A methionine on one helix of the target, a head completion nuclease, lies at the middle of the site studied here. The site extends from that helix to a nearby loop on one side and a group of strands on the other. The starting design is a three-helix minibinder of 63 residues. All structures and binding outcomes below are computed, not measured.

Target sequence: MSKYAQGKFQLQNPQKYVGNKTPTYRSSWEYVFMQFCDNNPNILQWASEAVHINYKNPLTGKNTIYVPDFLLTYQDAHGKPHAEVVEVKPKKETTLEGAKNVRDQAAAILNMAKWEAARIWCKAHGMTFRIVTEDMIFHQGRK

Starting binder sequence: DEDLSDDELIDRLLAEGKRDQIRRIVDYYRRHEARIMNSILGVDDDGFLSLDEYARFFRGDDR

Each trial makes substitutions in the parent, the best binder so far, and compares the variant with it.

## Trial 1: Y29I+F57D

Binder Tyr29, in helix 2, rests against target Pro58, Ile109 and Met112, while binder Phe57, in helix 3, meets target Phe36. Given Y29I+F57D, predicted binding drops sharply. The variant has no reliable docked position. Losing an aromatic ring from two separate nonpolar patches probably explains this, though their shares cannot be separated.

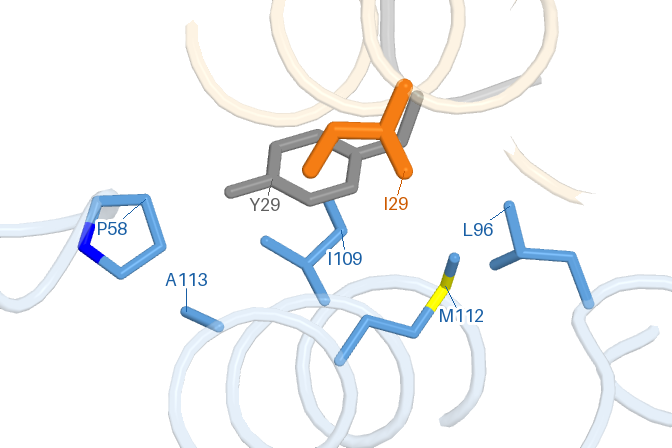
Y29I near target Pro58, Ile109 and Met112, with the old side chain gray, the new one orange and target residues blue. In every panel, a dashed line is a polar contact in that particular model; only those that persist from model to model count as bonds in the text.

## Trial 2: I22L+L41I

In binder helix 2, Ile22 touches target Val102, and Leu41 has no consistent partner. The I22L+L41I form is predicted to grip the target far less tightly, and its placement is uncertain. Both substitutions only move a branch point, so side-chain shape may matter here as much as hydrophobicity.

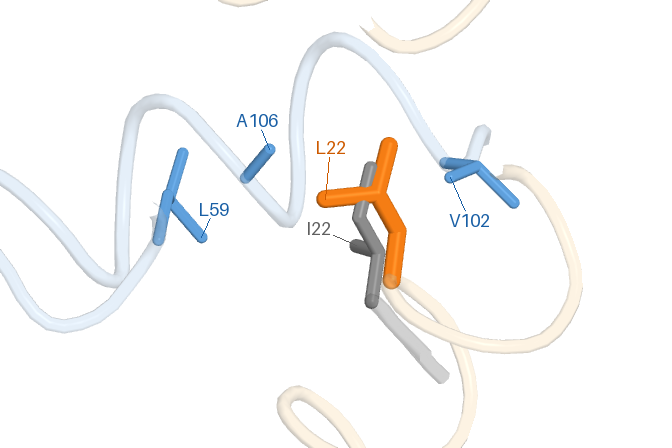
I22L beside target Leu59, Val102 and Ala106.

## Trial 3: D6H+D11Y

In binder helix 1, Asp6 lies against target Leu110 and forms a salt bridge with Lys114, while binder Asp11 pairs with target Arg103. The D6H+D11Y variant is computed to bind much more weakly than the parent. No dependable complex emerges, plausibly because both acidic partners for this basic stretch are gone.

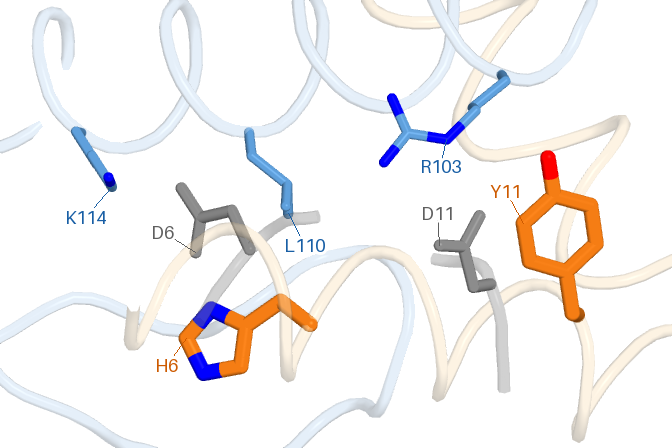
D6H+D11Y laid onto the parent's pose, with target Arg103, Leu110 and Lys114.

## Trial 4: I25A

Binder Ile25, in helix 2, sits against target Pro58, Leu59 and Ile109. I25A pushes predicted binding upward, and the variant becomes the parent. Alanine only grazes those residues, but binder Gln21 gains a hydrogen bond to the backbone of target Leu59. The smaller side chain may let helix 2 settle more comfortably against the target loop.

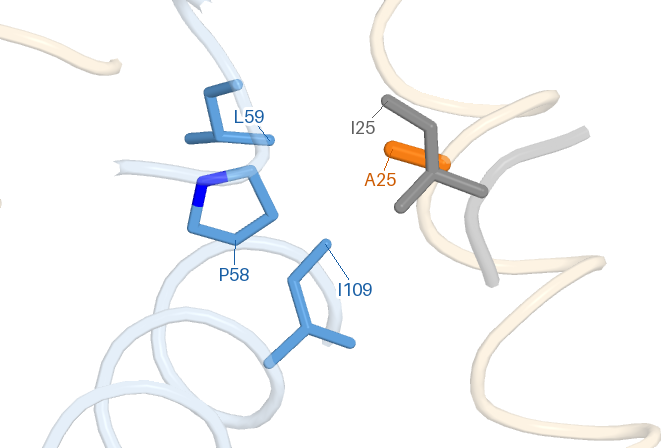
I25A facing target Pro58, Leu59 and Ile109.

## Trial 5: L51K

Binder Leu51, in helix 3, leans on target Met136. Predicted affinity with L51K is essentially unaltered, and the parent stays. Lysine keeps only a faint contact with the methionine, which suggests that the leucine's packing contributes little.

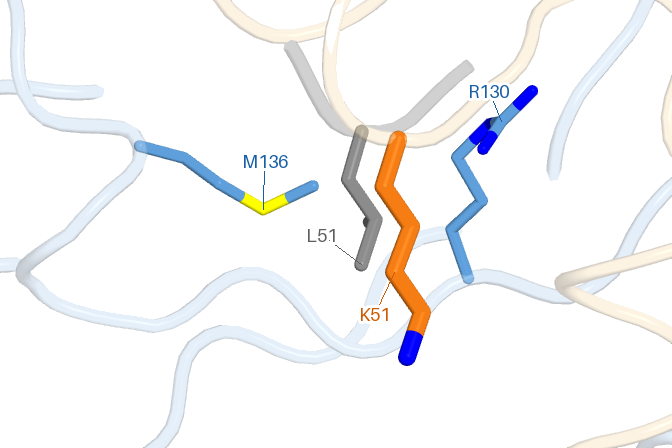
L51K near target Arg130 and Met136.

## Trial 6: D6I+E33M

Binder Asp6 engages target Leu110 and Lys114. Binder Glu33, in helix 2, touches target Leu96 and hydrogen-bonds to its backbone. The sequence containing D6I+E33M is expected to bind far more loosely, and it finds no convincing pose. Nonpolar replacements cannot reproduce the salt bridge or the hydrogen bond, and either loss could be responsible.

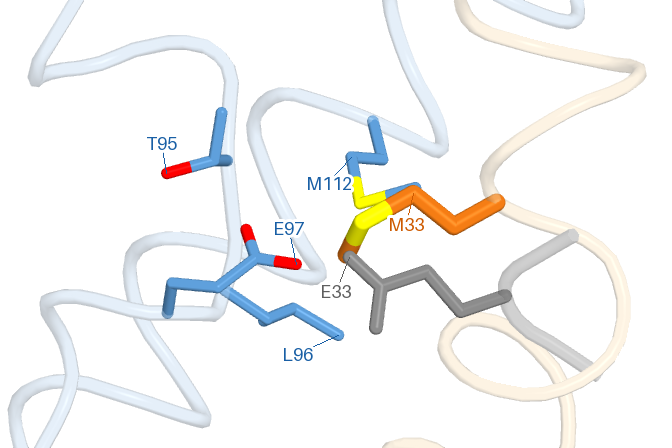
E33M near target Leu96, Glu97 and Met112.

## Trial 7: I10Y+L51Y

Binder Ile10, in helix 1, nestles among target Arg103, Ala106, Ala107 and Leu110, and binder Leu51 meets target Met136. Modelled binding falls steeply with I10Y+L51Y, leaving no trustworthy interface. Crowding at the enclosed position 10 is the likelier cause, since position 51 tolerates lysine, but neither tyrosine is tested alone.

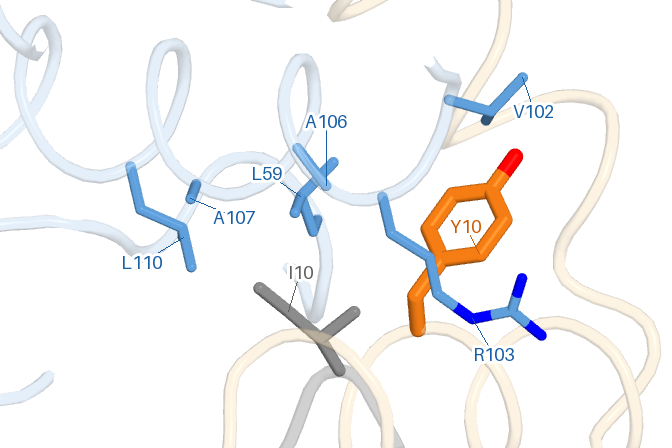
I10Y among target Arg103, Ala106, Ala107 and Leu110.

## Trial 8: L13A+N38T

Binder Leu13, in helix 1, contacts target Leu59, while binder Asn38, in helix 2, has no regular partner. The L13A+N38T form is predicted to hold the target much less tightly.

Ala13 still reaches target Leu59 and Thr38 remains unengaged, but other contacts shift. Binder Leu9, Ile10 and Tyr29 lose target Thr60, Leu110 and Pro58, respectively. Binder Leu14 gains target Arg103, and binder Lys18 and Gln21 form new hydrogen bonds to the target loop's backbone. The binder apparently reseats, with gains that fail to repay the lost packing.

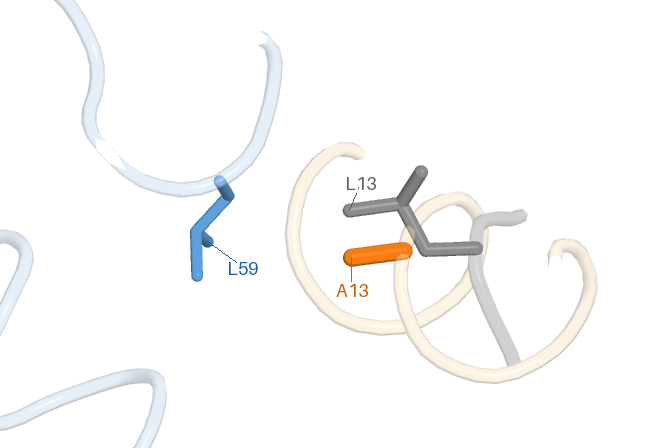
L13A next to target Leu59.

## Trial 9: I36L+F48T

Binder Ile36, in helix 2, touches target Met112 and Glu116, and binder Phe48, in the loop before helix 3, touches target His82. The I36L+F48T variant is computed to bind about as tightly as the parent and is not retained. Leu36 keeps only the Met112 contact, and Thr48 meets target Thr128. Neither original side chain appears essential.

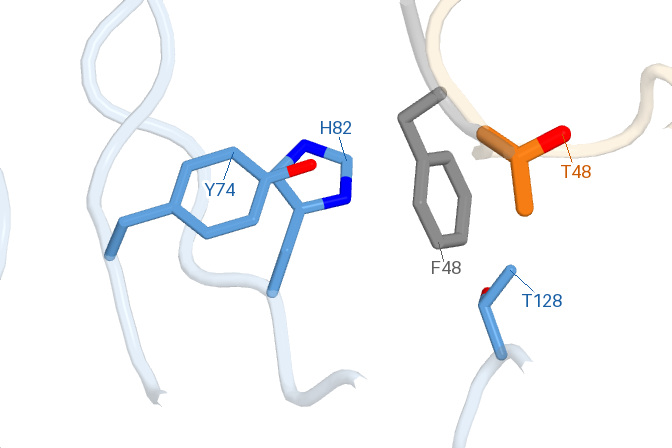
F48T near target Tyr74, His82 and Thr128.

## Trial 10: D6F+F48Y

Binder Asp6 contacts target Leu110 and Lys114, and binder Phe48 contacts target His82. D6F+F48Y drives predicted binding far downward, with no well-defined complex. Histidine, isoleucine and now phenylalanine at position 6 all accompany large losses. This implicates the salt bridge to Lys114, although a second substitution is present each time.

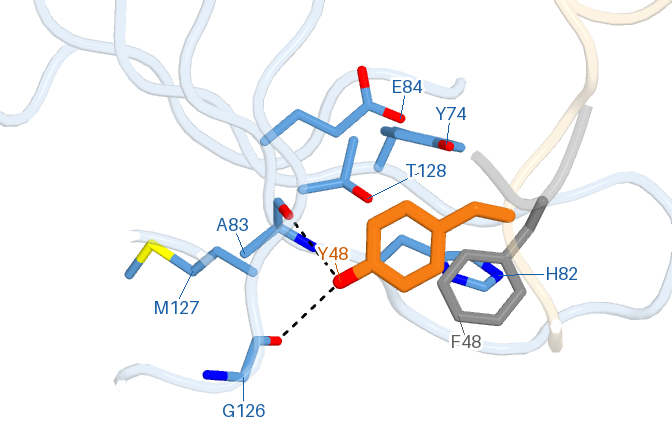
F48Y near target Tyr74, His82, Glu84 and Thr128.

## Trial 11: Q21Y

Binder Gln21, in helix 2, hydrogen-bonds to the backbone of target Leu59. Expected affinity with Q21Y is about the same, so the parent stands. Tyrosine preserves the bond and also lies against Leu59, but binder Ile22 loses its contact with that residue. The exchange seems to cancel out.

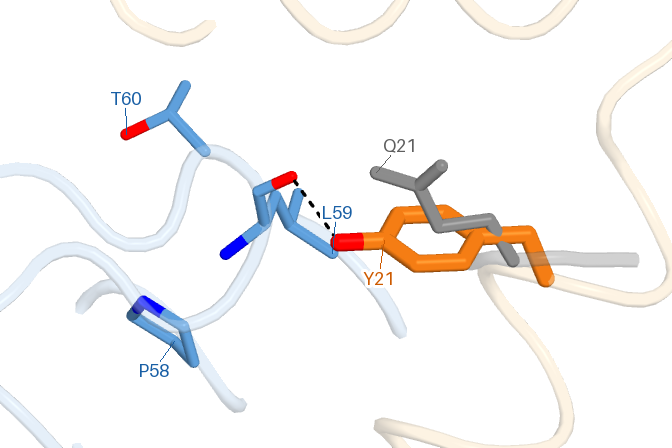
Q21Y beside target Pro58, Leu59 and Thr60.

## Trial 12: D7P+R59Y

Binder Asp7, in helix 1, only brushes target Arg103, as binder Arg59, in helix 3, does target His139. The sequence containing D7P+R59Y is predicted to bind with little change in tightness and is set aside. Pro7 has no lasting contact, Tyr59 reaches target Phe36 and Met136, and binder Arg30 gains target Leu96. The contacts do not explain why this extra packing brings no benefit.

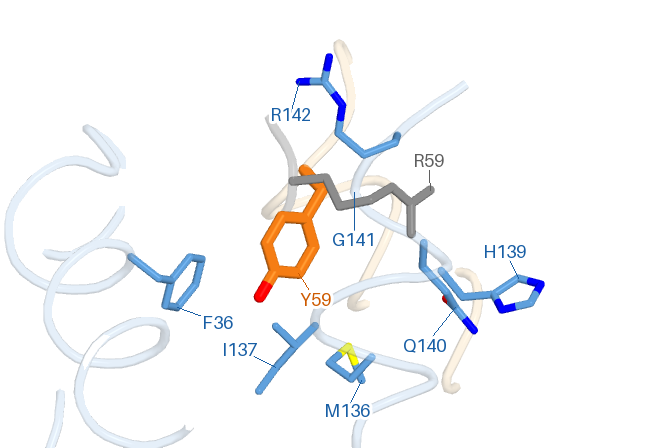
R59Y near target Phe36, Met136 and His139.

## Trial 13: I22T+D45A

Binder Ile22 sits against target Leu59 and Val102. Binder Asp45, in the loop after helix 2, forms salt bridges with target Arg119 and Lys123. Given I22T+D45A, computed binding drops heavily, and the docking becomes unreliable. A smaller, polar residue in a hydrophobic contact could account for this, as could the lost charge pairing.

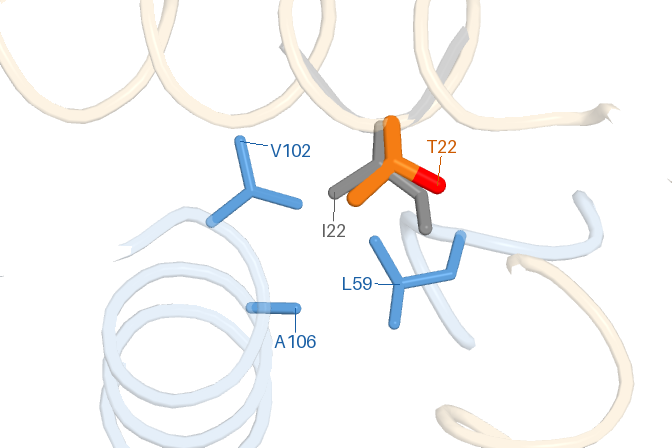
I22T beside target Leu59, Val102 and Ala106.

## Trial 14: L41F+L51D

Binder Leu41 makes marginal contact with target Ile131, and binder Leu51 rests on target Met136. The L41F+L51D form is predicted to grip the target more tightly and becomes the parent.

Phe41 now packs against Ile131, while Asp51 keeps the Met136 contact and adds a salt bridge to target Arg130. The backbones of binder Ile40 and Gly42 gain hydrogen bonds to target Arg119, and binder Tyr54 trades packing with target Met136 for Glu84. Fuller nonpolar contact and a matched charge are both plausible contributors, but neither substitution is isolated.

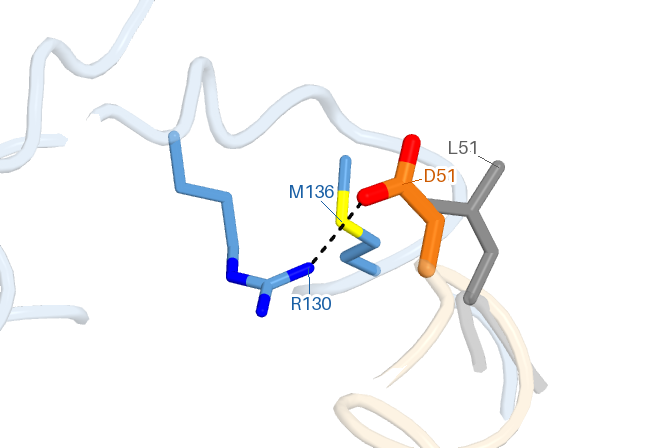
L51D near target Arg130 and Met136.

## Trial 15: V26I

Binder Val26, in helix 2, contacts target Gln105 and Ile109. The V26I variant is modelled as binding about as tightly as the parent, which is kept. Ile26 touches target Gln105 and Ala106, while binder Ile22 loses target Val102 and Ala106. The added methyl group seems merely to redistribute packing.

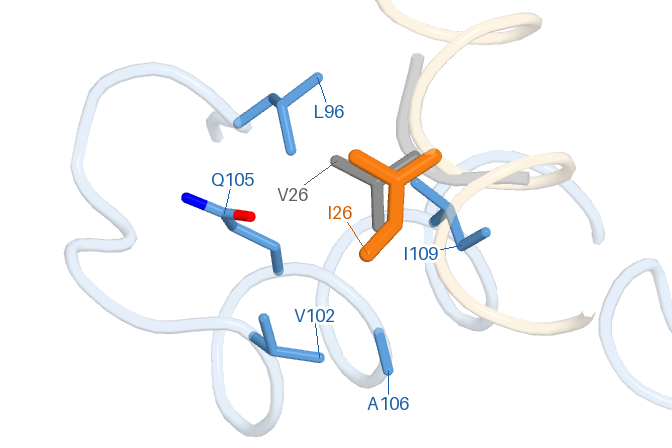
V26I facing target Gln105, Ala106 and Ile109.

## Trial 16: V26I+Y54W

Binder Val26 again starts against target Gln105 and Ile109. Binder Tyr54, in helix 3, lies against target Tyr74, Glu84 and Arg130 and hydrogen-bonds to Glu84. V26I+Y54W moves predicted binding upward, and both substitutions are carried forward.

Trp54 retains the Glu84 hydrogen bond and the contacts with Tyr74 and Arg130, and it extends to target Phe33, Phe36, Val132 and Met136. Binder Leu49 loses target Tyr74, and the changes around Ile26 repeat those of trial 15. Because V26I alone is neutral, the gain most likely comes from the indole, which fills more of the hydrophobic pocket while still donating a hydrogen bond.

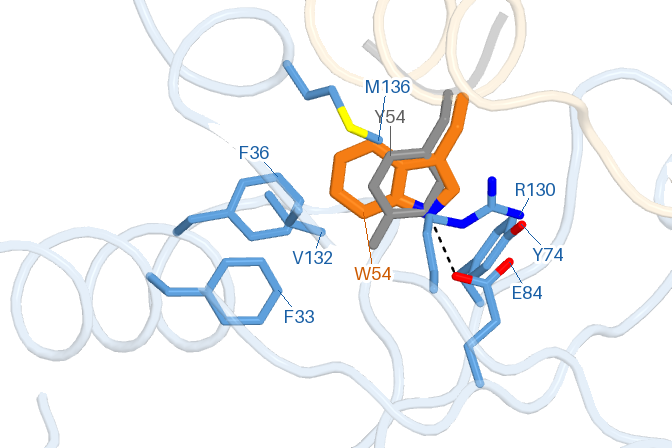
Y54W among target Phe33, Phe36, Tyr74, Glu84, Arg130, Val132 and Met136.

## Trial 17: Y29E

Binder Tyr29 spans target Pro58, Ile109 and Met112. Predicted affinity with Y29E is severely compromised. Glu29 keeps only Ile109, although binder Ile26 gains target Ile109 and binder Glu33 gains target Met112. A carboxylate probably suits this nonpolar surface poorly and cannot cover it as the ring does, a reading consistent with trial 1.

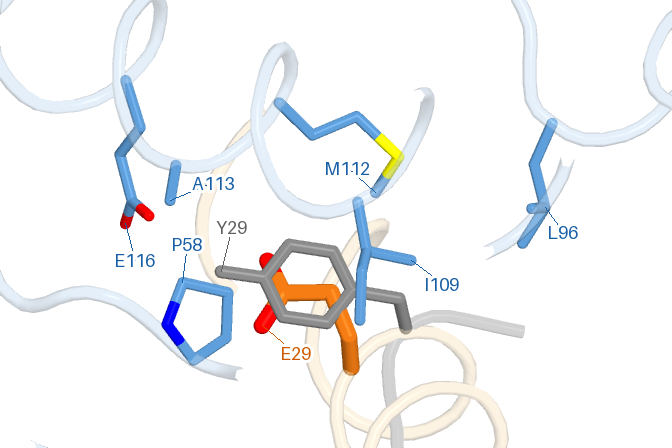
Y29E near target Pro58, Ile109 and Met112.

## Trial 18: R19E+Q21E

In binder helix 2, Arg19 skims target Val102, and Gln21 hydrogen-bonds to the backbone of target Leu59. The sequence containing R19E+Q21E is expected to bind about as tightly as the parent and is not adopted. Glu19 remains peripheral, Glu21 loses the bond, and binder Ile26 gains target Ile109. The hydrogen bond therefore looks dispensable and may not explain the gain from I25A.

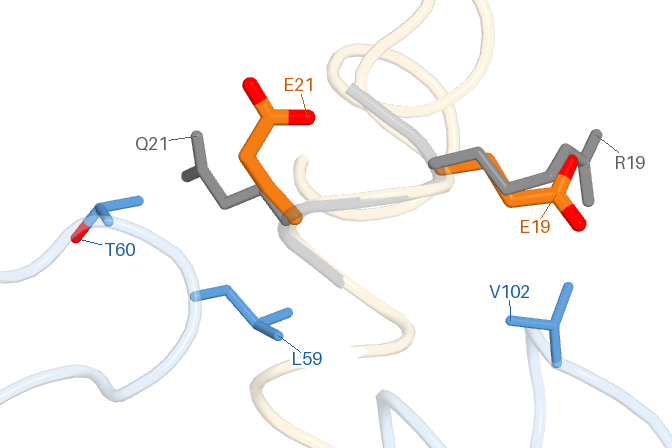
R19E+Q21E near target Leu59, Thr60 and Val102.

## The final design

The best design is the trial 16 variant, which differs from the start by I25A+V26I+L41F+L51D+Y54W. It is predicted to bind far better than the start, with a confidently modelled interface.

Final binder sequence: DEDLSDDELIDRLLAEGKRDQIRRAIDYYRRHEARIMNSIFGVDDDGFLSDDEWARFFRGDDR

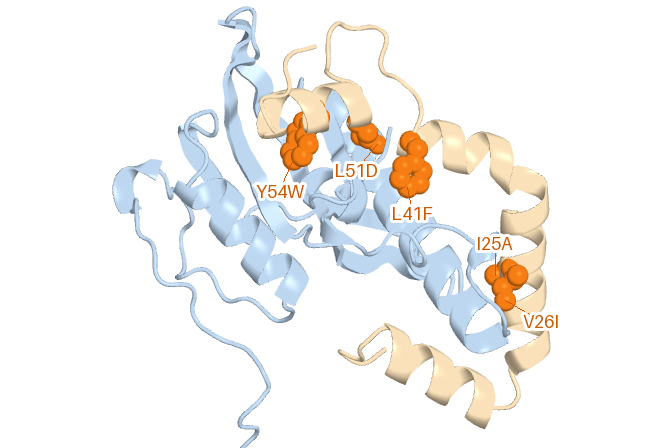
The whole final complex, with the target pale blue, the binder pale orange and the side chains that differ from the start as orange spheres.

## What the target wants from a binder

Along the target's central helix and adjacent loop, the predictions favor closely fitted nonpolar side chains. The clearest case is binder Tyr29, whose ring covers target Pro58, Ile109 and Met112, with a small alanine preferred to isoleucine one turn away at position 25. Binder Ile36, Met37 and Ile40 complete the packing around Met112. Paired substitutions also argue, less directly, for keeping binder Ile10, Leu13 and Ile22.

On the strand side, the predictions favor tryptophan at binder position 54, filling the aromatic pocket and bonding to target Glu84, with binder Phe57 and Phe58 packed nearby. Binder Phe41 against target Ile131 and binder Asp51 opposite target Arg130 are favored as a pair. Acidic residues also appear to suit the target's other basic patches, especially binder Asp6 at Lys114 and possibly binder Asp11 at Arg103 and binder Asp45 near Arg119.

The changes to avoid are an acid in place of the ring at binder position 29 and, more tentatively, added bulk at 10, reshaping at 22 and removal of those salt bridges. Binder positions 7, 19, 21, 26, 36, 48 and 59 each accept at least one alternative with little predicted effect, so added contacts there are no guarantee of a better design.